# Designing a minibinder for a LuxR-related regulator

The target was a LuxR C-terminal-related transcriptional regulator from Streptosporangiales.

Target sequence: MNNRPTVAVVDRCSLYAQSVAAWLRQLGLAATGHHDVSDGVDWNGYDVVVMNVAYPGSAGLVARLAASGGPATIVVGSGERHESVVRCLQAGAAGFVSATESIDSLAAAITETARRGSLGGRRLTSRQTQVLALIAAGRSNREIAVRLGIRLHTVKNHVHAILEKLEAGSRAEAAARFVGAAGLARTAAWSHR

Starting binder: MDEKEEAARIVVKQMKKTLGISEEDPSDSDIMKLINFAVSLHRDGIIDREMYNRVLNVISGKS

Here is the predicted structure of the unmutated complex.
């Protein structure tokens, strides 16, 4: 493996930025702390940016990095700042880590972000997402058709497309993909590995 | 309410059910769990960017 992610840690508090970077370095990442990015940073030197959501202009910086094809951004914040976290995510941040999580969790998020890049495979349409959510709720195709006000044939076509797009072998596997995205099973599997 | 917003509300309702979060007055911790769920759905290719943005708006109370 030649993927040692290079990481910028951005936080207005210099002690925090430097300490987080040092801990990430102990975990094998090439991390550098930045408490002030106003003089410009060569963002092309980084695979991932870890951004405290409280950094002034954080959503604007996230948007600029996303638009220029720069490094992926993970935002760090707490529950009382959830609106700011949402703004950064909508601006193009790749993910979010709660400020209450461990440094190991942050390192895992950085590593996964660096591996995946910015885009996954094909995505479900809004209608297909509704259908998948109802599959995960245990609804039959007939119940889905009634609920959404569409023909049974149309539901069957959506289910087929969902299975194809998710590369799921069955409707139960597709439902498991929705449930697994909740993090309960993924977090446990991640902990064991 | 338009069809796309209705779709996002259906998705969030199921997300809350999956996480065991009540429909009313979710805590800040519950809101963060829902945000993480939405991020995972988007990273895993389950929802597209438009649905992602709408789901995030519903979770945060901005419709």
């Amino acid at each position: 493996m030649n993927n040692r992610p290079t990481v910028a840690v951005v936080d207005r508090c210099s002690l925090y930025a430097q300490s987080v970077a040092a801990w990430l370095r102990q975990l094998g990442l090439a991390a550098t702390g930045h408490h002030d990015v106003s003089d410009g940073v060569d963002w092309n030197g980084y695979d991932v940016v870890v951004m405290n959501v409280a950094y002034p202009g954080s959503a604007g910086l996230v948007a600029r990095l996303a638009a220029s094809g720069g490094p992926a951004t993970i935002v760090v914040g707490s529950g009382e700042r959830h609106e700011s976290v949402v703004r950064c995510l909508q601006a193009g941040a790749a993910g979010f880590v709660s400020a209450t999580e461990s440094i190991d969790s942050l390192a895992a998020a950085i590593t996964e972000t660096a591996r995946r890049g910015s885009l996954g495979g094909r995505r479900l349409t809004s209608r297909q997402t509704q259908v998948l959510a109802l599959i995960a709720a245990g609804r039959s195709n007939r119940e889905i058709a009634v609920r959404l006000g569409i023909r049974l044939h149309t539901v069957k076509n959506h289910v087929h497309a969902i299975l194809e797009k998710l590369e799921a072998g069955s409707r139960a596997e597709a439902a498991a993909r929705f449930v697994g995205a909740a993090g309960l099973a993924r977090t446990a599997a991640w902990s064991h590995r | 309410m338009d069809e796309k917003e209705e779709a996002a509300r259906i998705v969030v309702k199921q997300m809350k059910k999956t996480l065991g979060i009540s429909e009313e007055d979710p805590s800040d911790s519950d809101i963060m769990k829902l945000i993480n769920f939405a991020v995972s759905l988007h990273r895993d290719g389950i929802i597209d960017r438009e649905m992602y943005n709408r789901v995030l708006n519903v979770i945060s109370g901005k419709s």

All structures and binding effects described here were predicted by computation, not measured.

## Helices 2 and 3

The first mutant, D28Y with V39L, left predicted affinity about the same, so the starting binder remained the reference, the best design so far. In binder helix 2, Tyr28 kept the aspartate's contact with target Gly79 and added Glu80 and His82, while position 39 traded target Leu89 for Gly95. The extra bulk brought no net benefit.

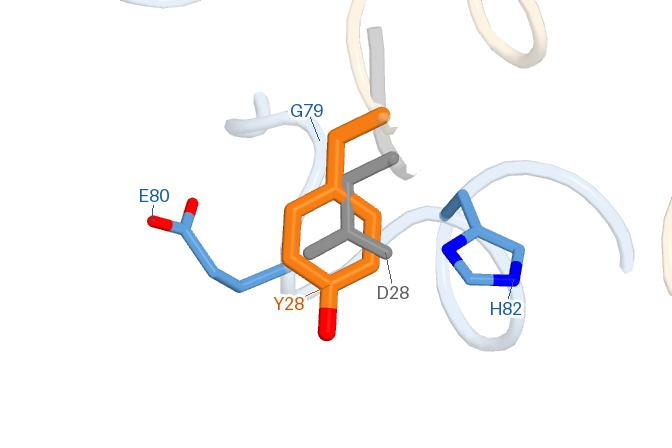
D28Y beside target Gly79, Glu80 and His82, with the old side chain gray, the new one orange and target residues blue. Only one of the repeated predictions is pictured each time, with dashes for its possible hydrogen bonds; the text goes by what most predictions agree on, which may be fewer bonds.

R43V with L56R was expected to hurt binding greatly. Binder Arg43 had lain against target Arg116, and binder Leu56, in helix 3, against target Val86 and Leu89. The mutant could not be placed reliably. A charge on that nonpolar patch was a plausible cause, though neither mutation was tested alone.

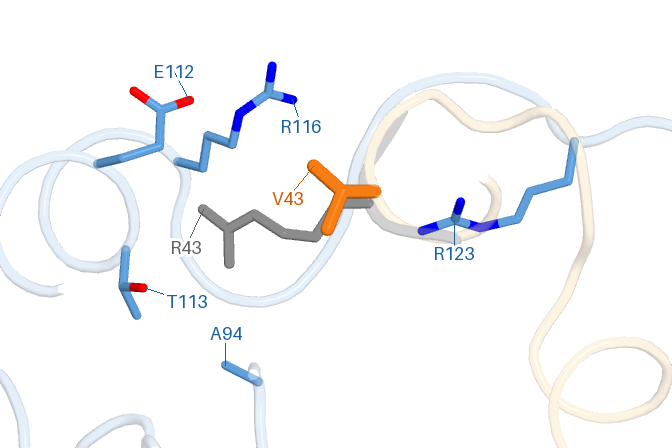
R43V overlaid on the reference pose, near target Glu112, Arg116 and Arg123.

Predicted affinity decreased with R43M and D48L. The original residues had touched target Arg116 and Arg123, respectively, but neither hydrophobic replacement found a lasting partner. Binder His42 also lost its backbone hydrogen bond to target Arg123, suggesting that this charged region suited polar residues better.

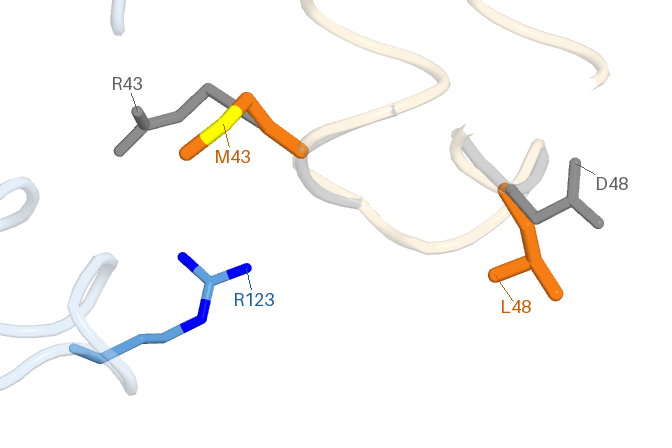
R43M and D48L near target Arg123, with the old binder overlaid on the new pose.

## Helix 1 and the neighbouring helices

I10V and K17Y, both in helix 1, made little difference to predicted affinity, and neither was kept. The smaller Val10 still reached target Leu134 and also met Gln130. Binder position 17 had no consistent contact as either lysine or tyrosine.

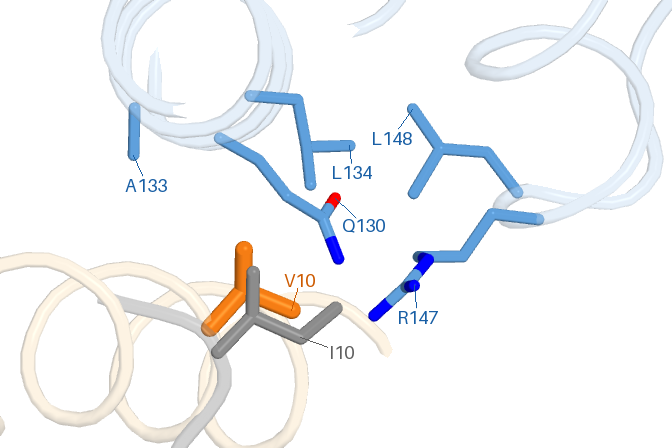
I10V near target Gln130, Ala133 and Leu134.

Combining I35Q and N36A in helix 2 decreased predicted affinity sharply. Binder Ile35 had rested on target Val86, and binder Asn36 on target Phe96. No dependable pose emerged, so the explanation was tentative: glutamine may have put a polar group on a greasy surface, while alanine offered less to pack with.

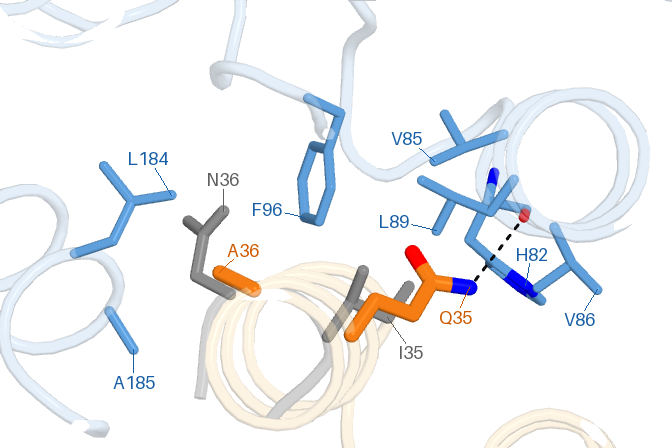
I35Q and N36A near target Val85, Val86 and Phe96.

V11F with Y52W was expected to hurt. In helix 3, Trp52 lay against target Leu89 and Gln90, where tyrosine had only grazed Leu89. However, Phe11 lost the valine's contact with target Thr129, and binder Ile10, Gln14 and Thr18 lost contacts too. The larger rings may have displaced helix 1.

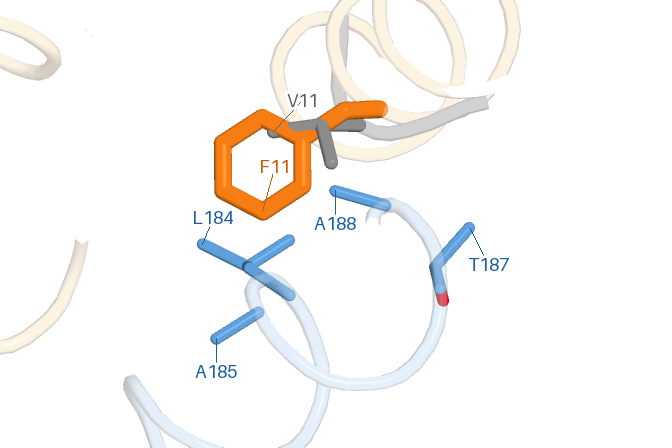
V11F near target Leu184, Ala185 and Ala188, with the old binder overlaid on the new pose.

## Helix 2 and the following loop

S40R with I46L increased predicted affinity, and this mutant became the reference. Arg40 still touched target Ala181 but hydrogen-bonded to the backbone of Ala182, where serine had bonded to that of Ala181. In the loop, Leu46 kept the backbone hydrogen bond to target Thr129 and the contact with Arg177, and newly reached Leu132 and Leu166. Leucine branches farther from the backbone than isoleucine, which may have suited this hydrophobic recess.

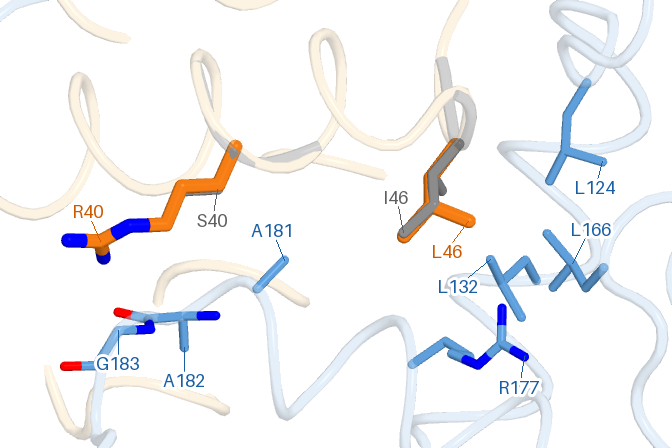
I46L and S40R among target Leu132, Leu166, Arg177 and Ala182.

A large decrease in predicted affinity followed N36D with L56R. The original residues had covered target Phe96 and the Val86–Leu89 patch, respectively, and the mutant had no trustworthy placement. Both mutations brought charge to nonpolar surfaces. Suspicion again fell on L56R, but again it had not been isolated.

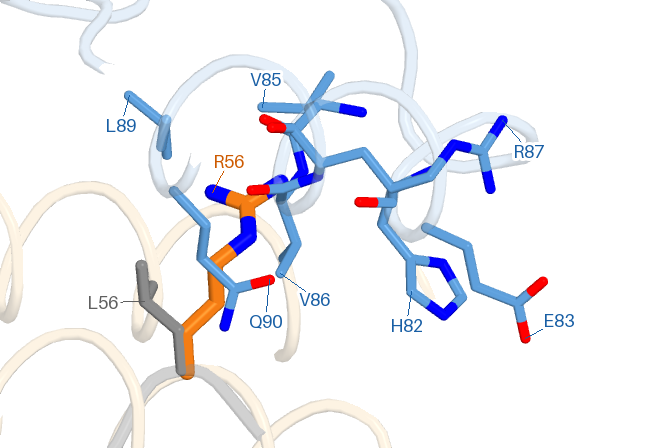
L56R overlaid on the reference pose, near target Val86, Arg87 and Leu89.

V39S and R43Y together were expected to hurt binding. Ser39 gave up the valine's packing against target Leu89 and only brushed Phe96. Tyr43 touched target Glu112 and Arg116 but could not preserve the salt bridge that arginine made with Glu112 in this reference. Either loss could have mattered.

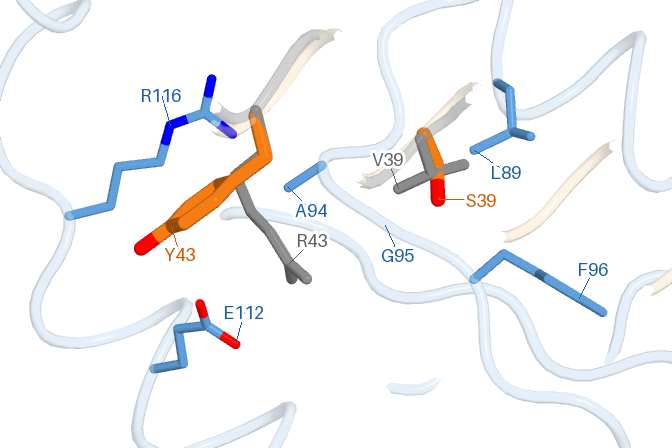
R43Y and V39S near target Leu89, Phe96, Glu112 and Arg116.

I35L with N36R was expected to help, and both mutations were carried forward. Binder Ile35 had touched target His82 and Val86, whereas leucine met Val85, Val86 and Phe96. Arg36 retained the asparagine's contact with target Phe96 and added a salt bridge to Glu101. Arginine's long stem and charged tip seemed suited to an aromatic ring beside an acid, although each mutation's share was unknown.

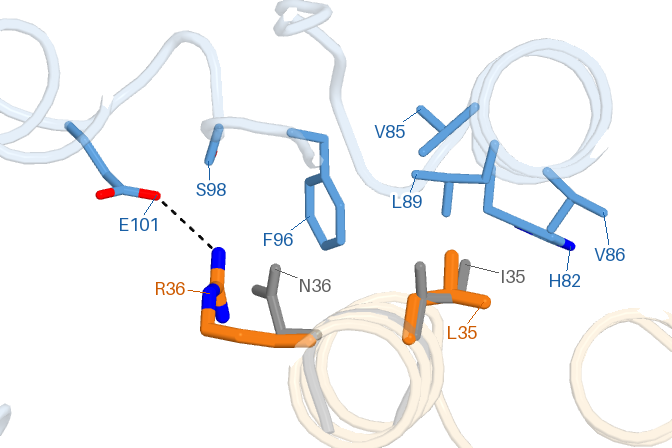
I35L and N36R near target Val85, Val86, Phe96 and Glu101.

## Around the loop

With L46Q and R49M, predicted affinity decreased. Gln46 gained a hydrogen bond to the backbone of target Arg177 but no longer reached Leu166. In helix 3, Met49 lost the arginine's hydrogen bond to the backbone of target Gln90. The new polar bond apparently could not offset these losses.

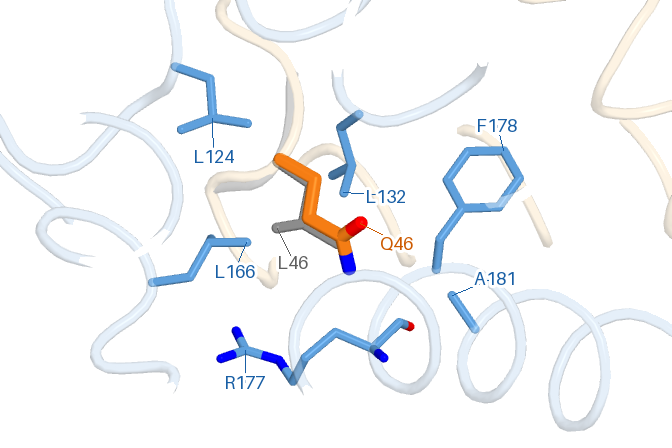
L46Q among target Leu132, Leu166 and Arg177.

D2E with D48S left predicted affinity essentially unchanged, and the reference stood. Binder position 2 had no stable target partner before or after. Ser48 formed hydrogen bonds with target Leu124 and Ser126, which aspartate had only skimmed. Such bonds may add little when they merely replace bonds to water.

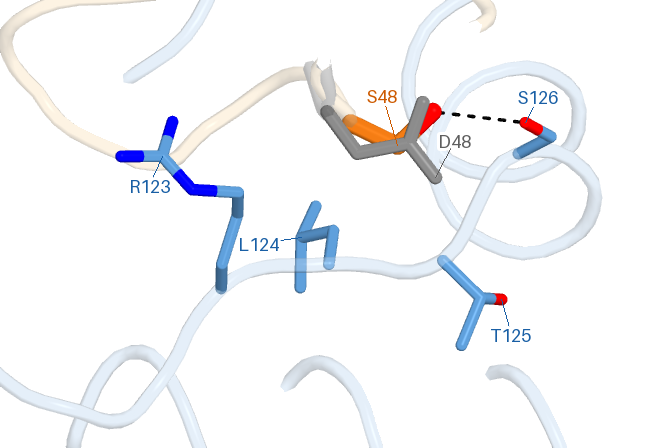
D48S beside target Arg123, Leu124, Thr125 and Ser126.

## Along the target's C-terminal helices

Predicted affinity increased with T18E and N57D, giving a new reference. In helix 1, position 18 moved from target Val179 to Phe178 and made a backbone hydrogen bond with Arg186. Binder Leu19 also reached target Arg186, and binder Arg36 reached target Ala185 and Ala188. In helix 3, Asp57 preserved the asparagine's hydrogen bond to target Gln90. Closer engagement of the target's last helix was a possible explanation for the pair's effect.

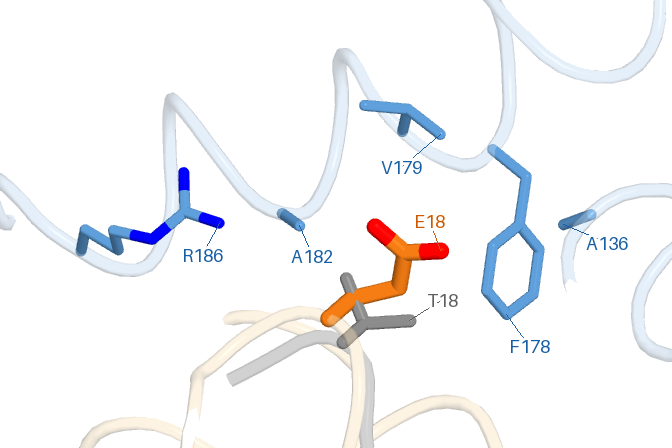
T18E near target Phe178, Val179 and Arg186.

Q14L with the reversion L35I was expected to hurt. Binder Gln14 had spanned target Ala133, Ala136, Ala137 and Phe178, but leucine met only Ala133 and Leu134. Ile35 lost target Val85. Reach and shape seemed to matter more here than added hydrophobicity.

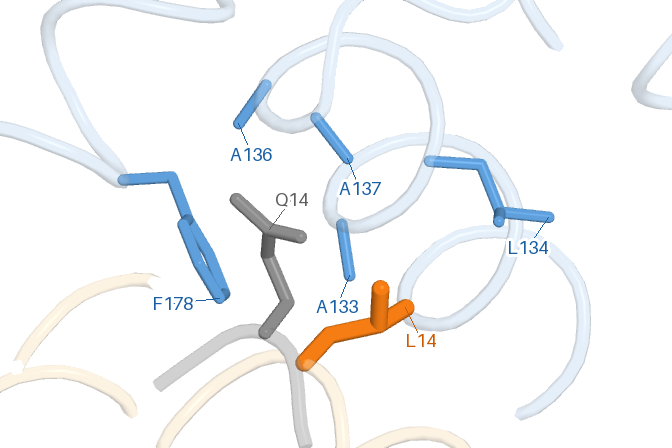
Q14L near target Ala133, Leu134, Ala137 and Phe178.

## The central face of the target

R36E with R43I decreased predicted affinity steeply. Glu36 lost the salt bridge to target Glu101 and brought a like charge to that region. Binder Arg43 had bonded with target Glu112 and the Ala94 backbone while touching Trp190, whereas isoleucine met only Arg116. Removing positive partners from both target acids probably contributed.

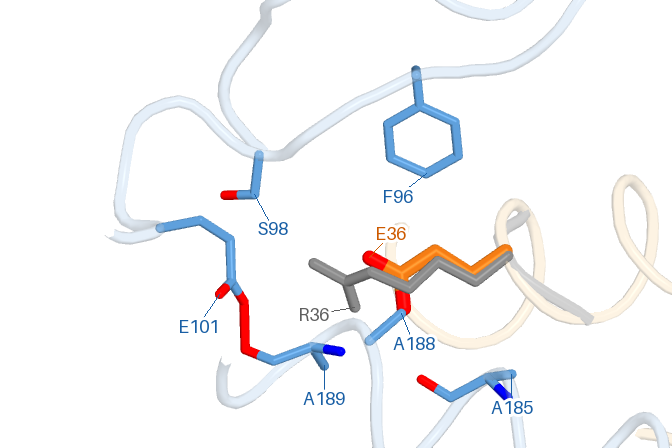
R36E near target Phe96, Glu101 and Ala185.

Restoring two starting residues through R36N and L46I was expected to hurt binding. Asn36 held only target Phe96, losing Glu101, Ala185 and Ala188. Ile46 exchanged target Leu132 and Leu166 for Phe178. This supported the value of binder Arg36 and Leu46 as a pair, without separating them.

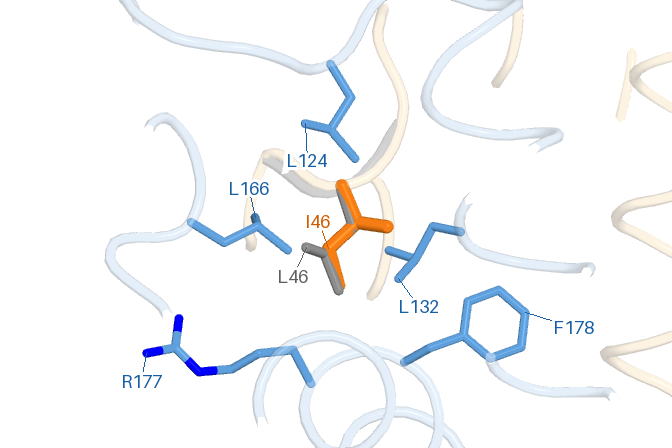
L46I among target Leu132, Leu166, Arg177 and Phe178.

I10W with G45Y produced a large decrease in predicted affinity. Trp10 added target Gln130 and Ala133 to the existing Leu134 contact. In the loop, Tyr45 kept the glycine's backbone bond to target Leu124 and added contacts with Leu119, Gly121 and Arg123. Binder Ala7, Val11 and Gln14 lost packing, perhaps through crowding, but the contacts did not explain the size of the drop.

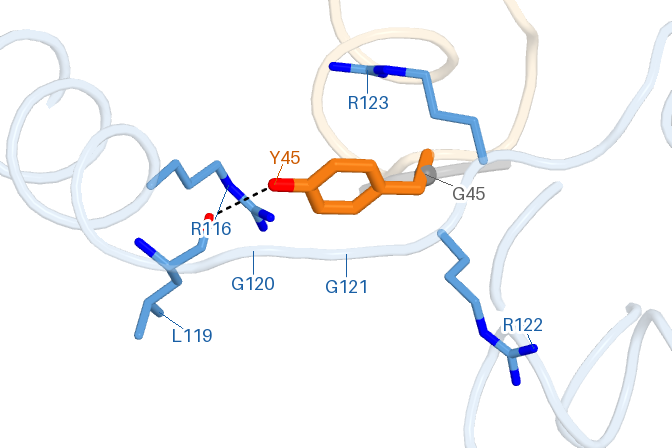
G45Y near target Leu119, Gly121 and Arg123.

## The whole interface

The best design carried T18E, I35L, N36R, S40R, I46L and N57D, and its predicted affinity was far above that of the starting binder.

Final binder: MDEKEEAARIVVKQMKKELGISEEDPSDSDIMKLLRFAVRLHRDGLIDREMYNRVLDVISGKS

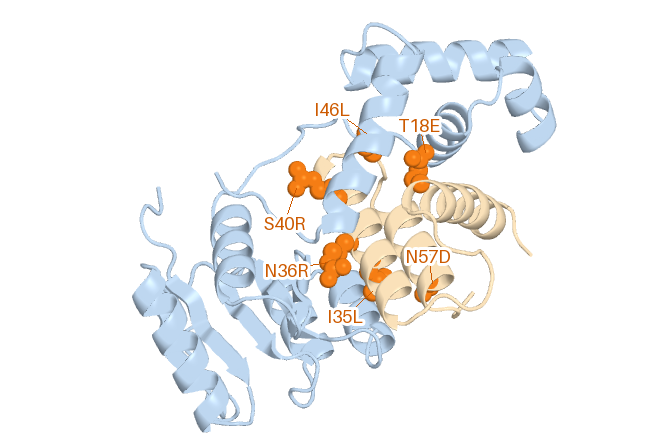
The final complex, with the target pale blue, the binder pale orange and the mutated side chains as orange spheres.

The predictions favored aliphatic side chains on two target surfaces. Binder Leu35, Val39 and Leu56 covered the patch formed by target Val85, Val86, Leu89 and Phe96, while binder Leu46 reached target Leu132 and Leu166. They also favored long, positive side chains near target acids, with binder Arg36 facing Glu101 and binder Arg40 and Arg43 facing Glu112 in the final model. Polar residues completed the interface: binder Gln14 and Glu18 lay against target Phe178, and binder Asp57 bonded to target Gln90.

Because mutations came in pairs, the warnings for single positions were inferences. The predictions disfavored mutants that put polar or charged groups at binder positions 35, 39, 46 or 56, removed the arginine at 36 or 43, or brought bulky aromatic rings to positions 10 and 45 or 11 and 52.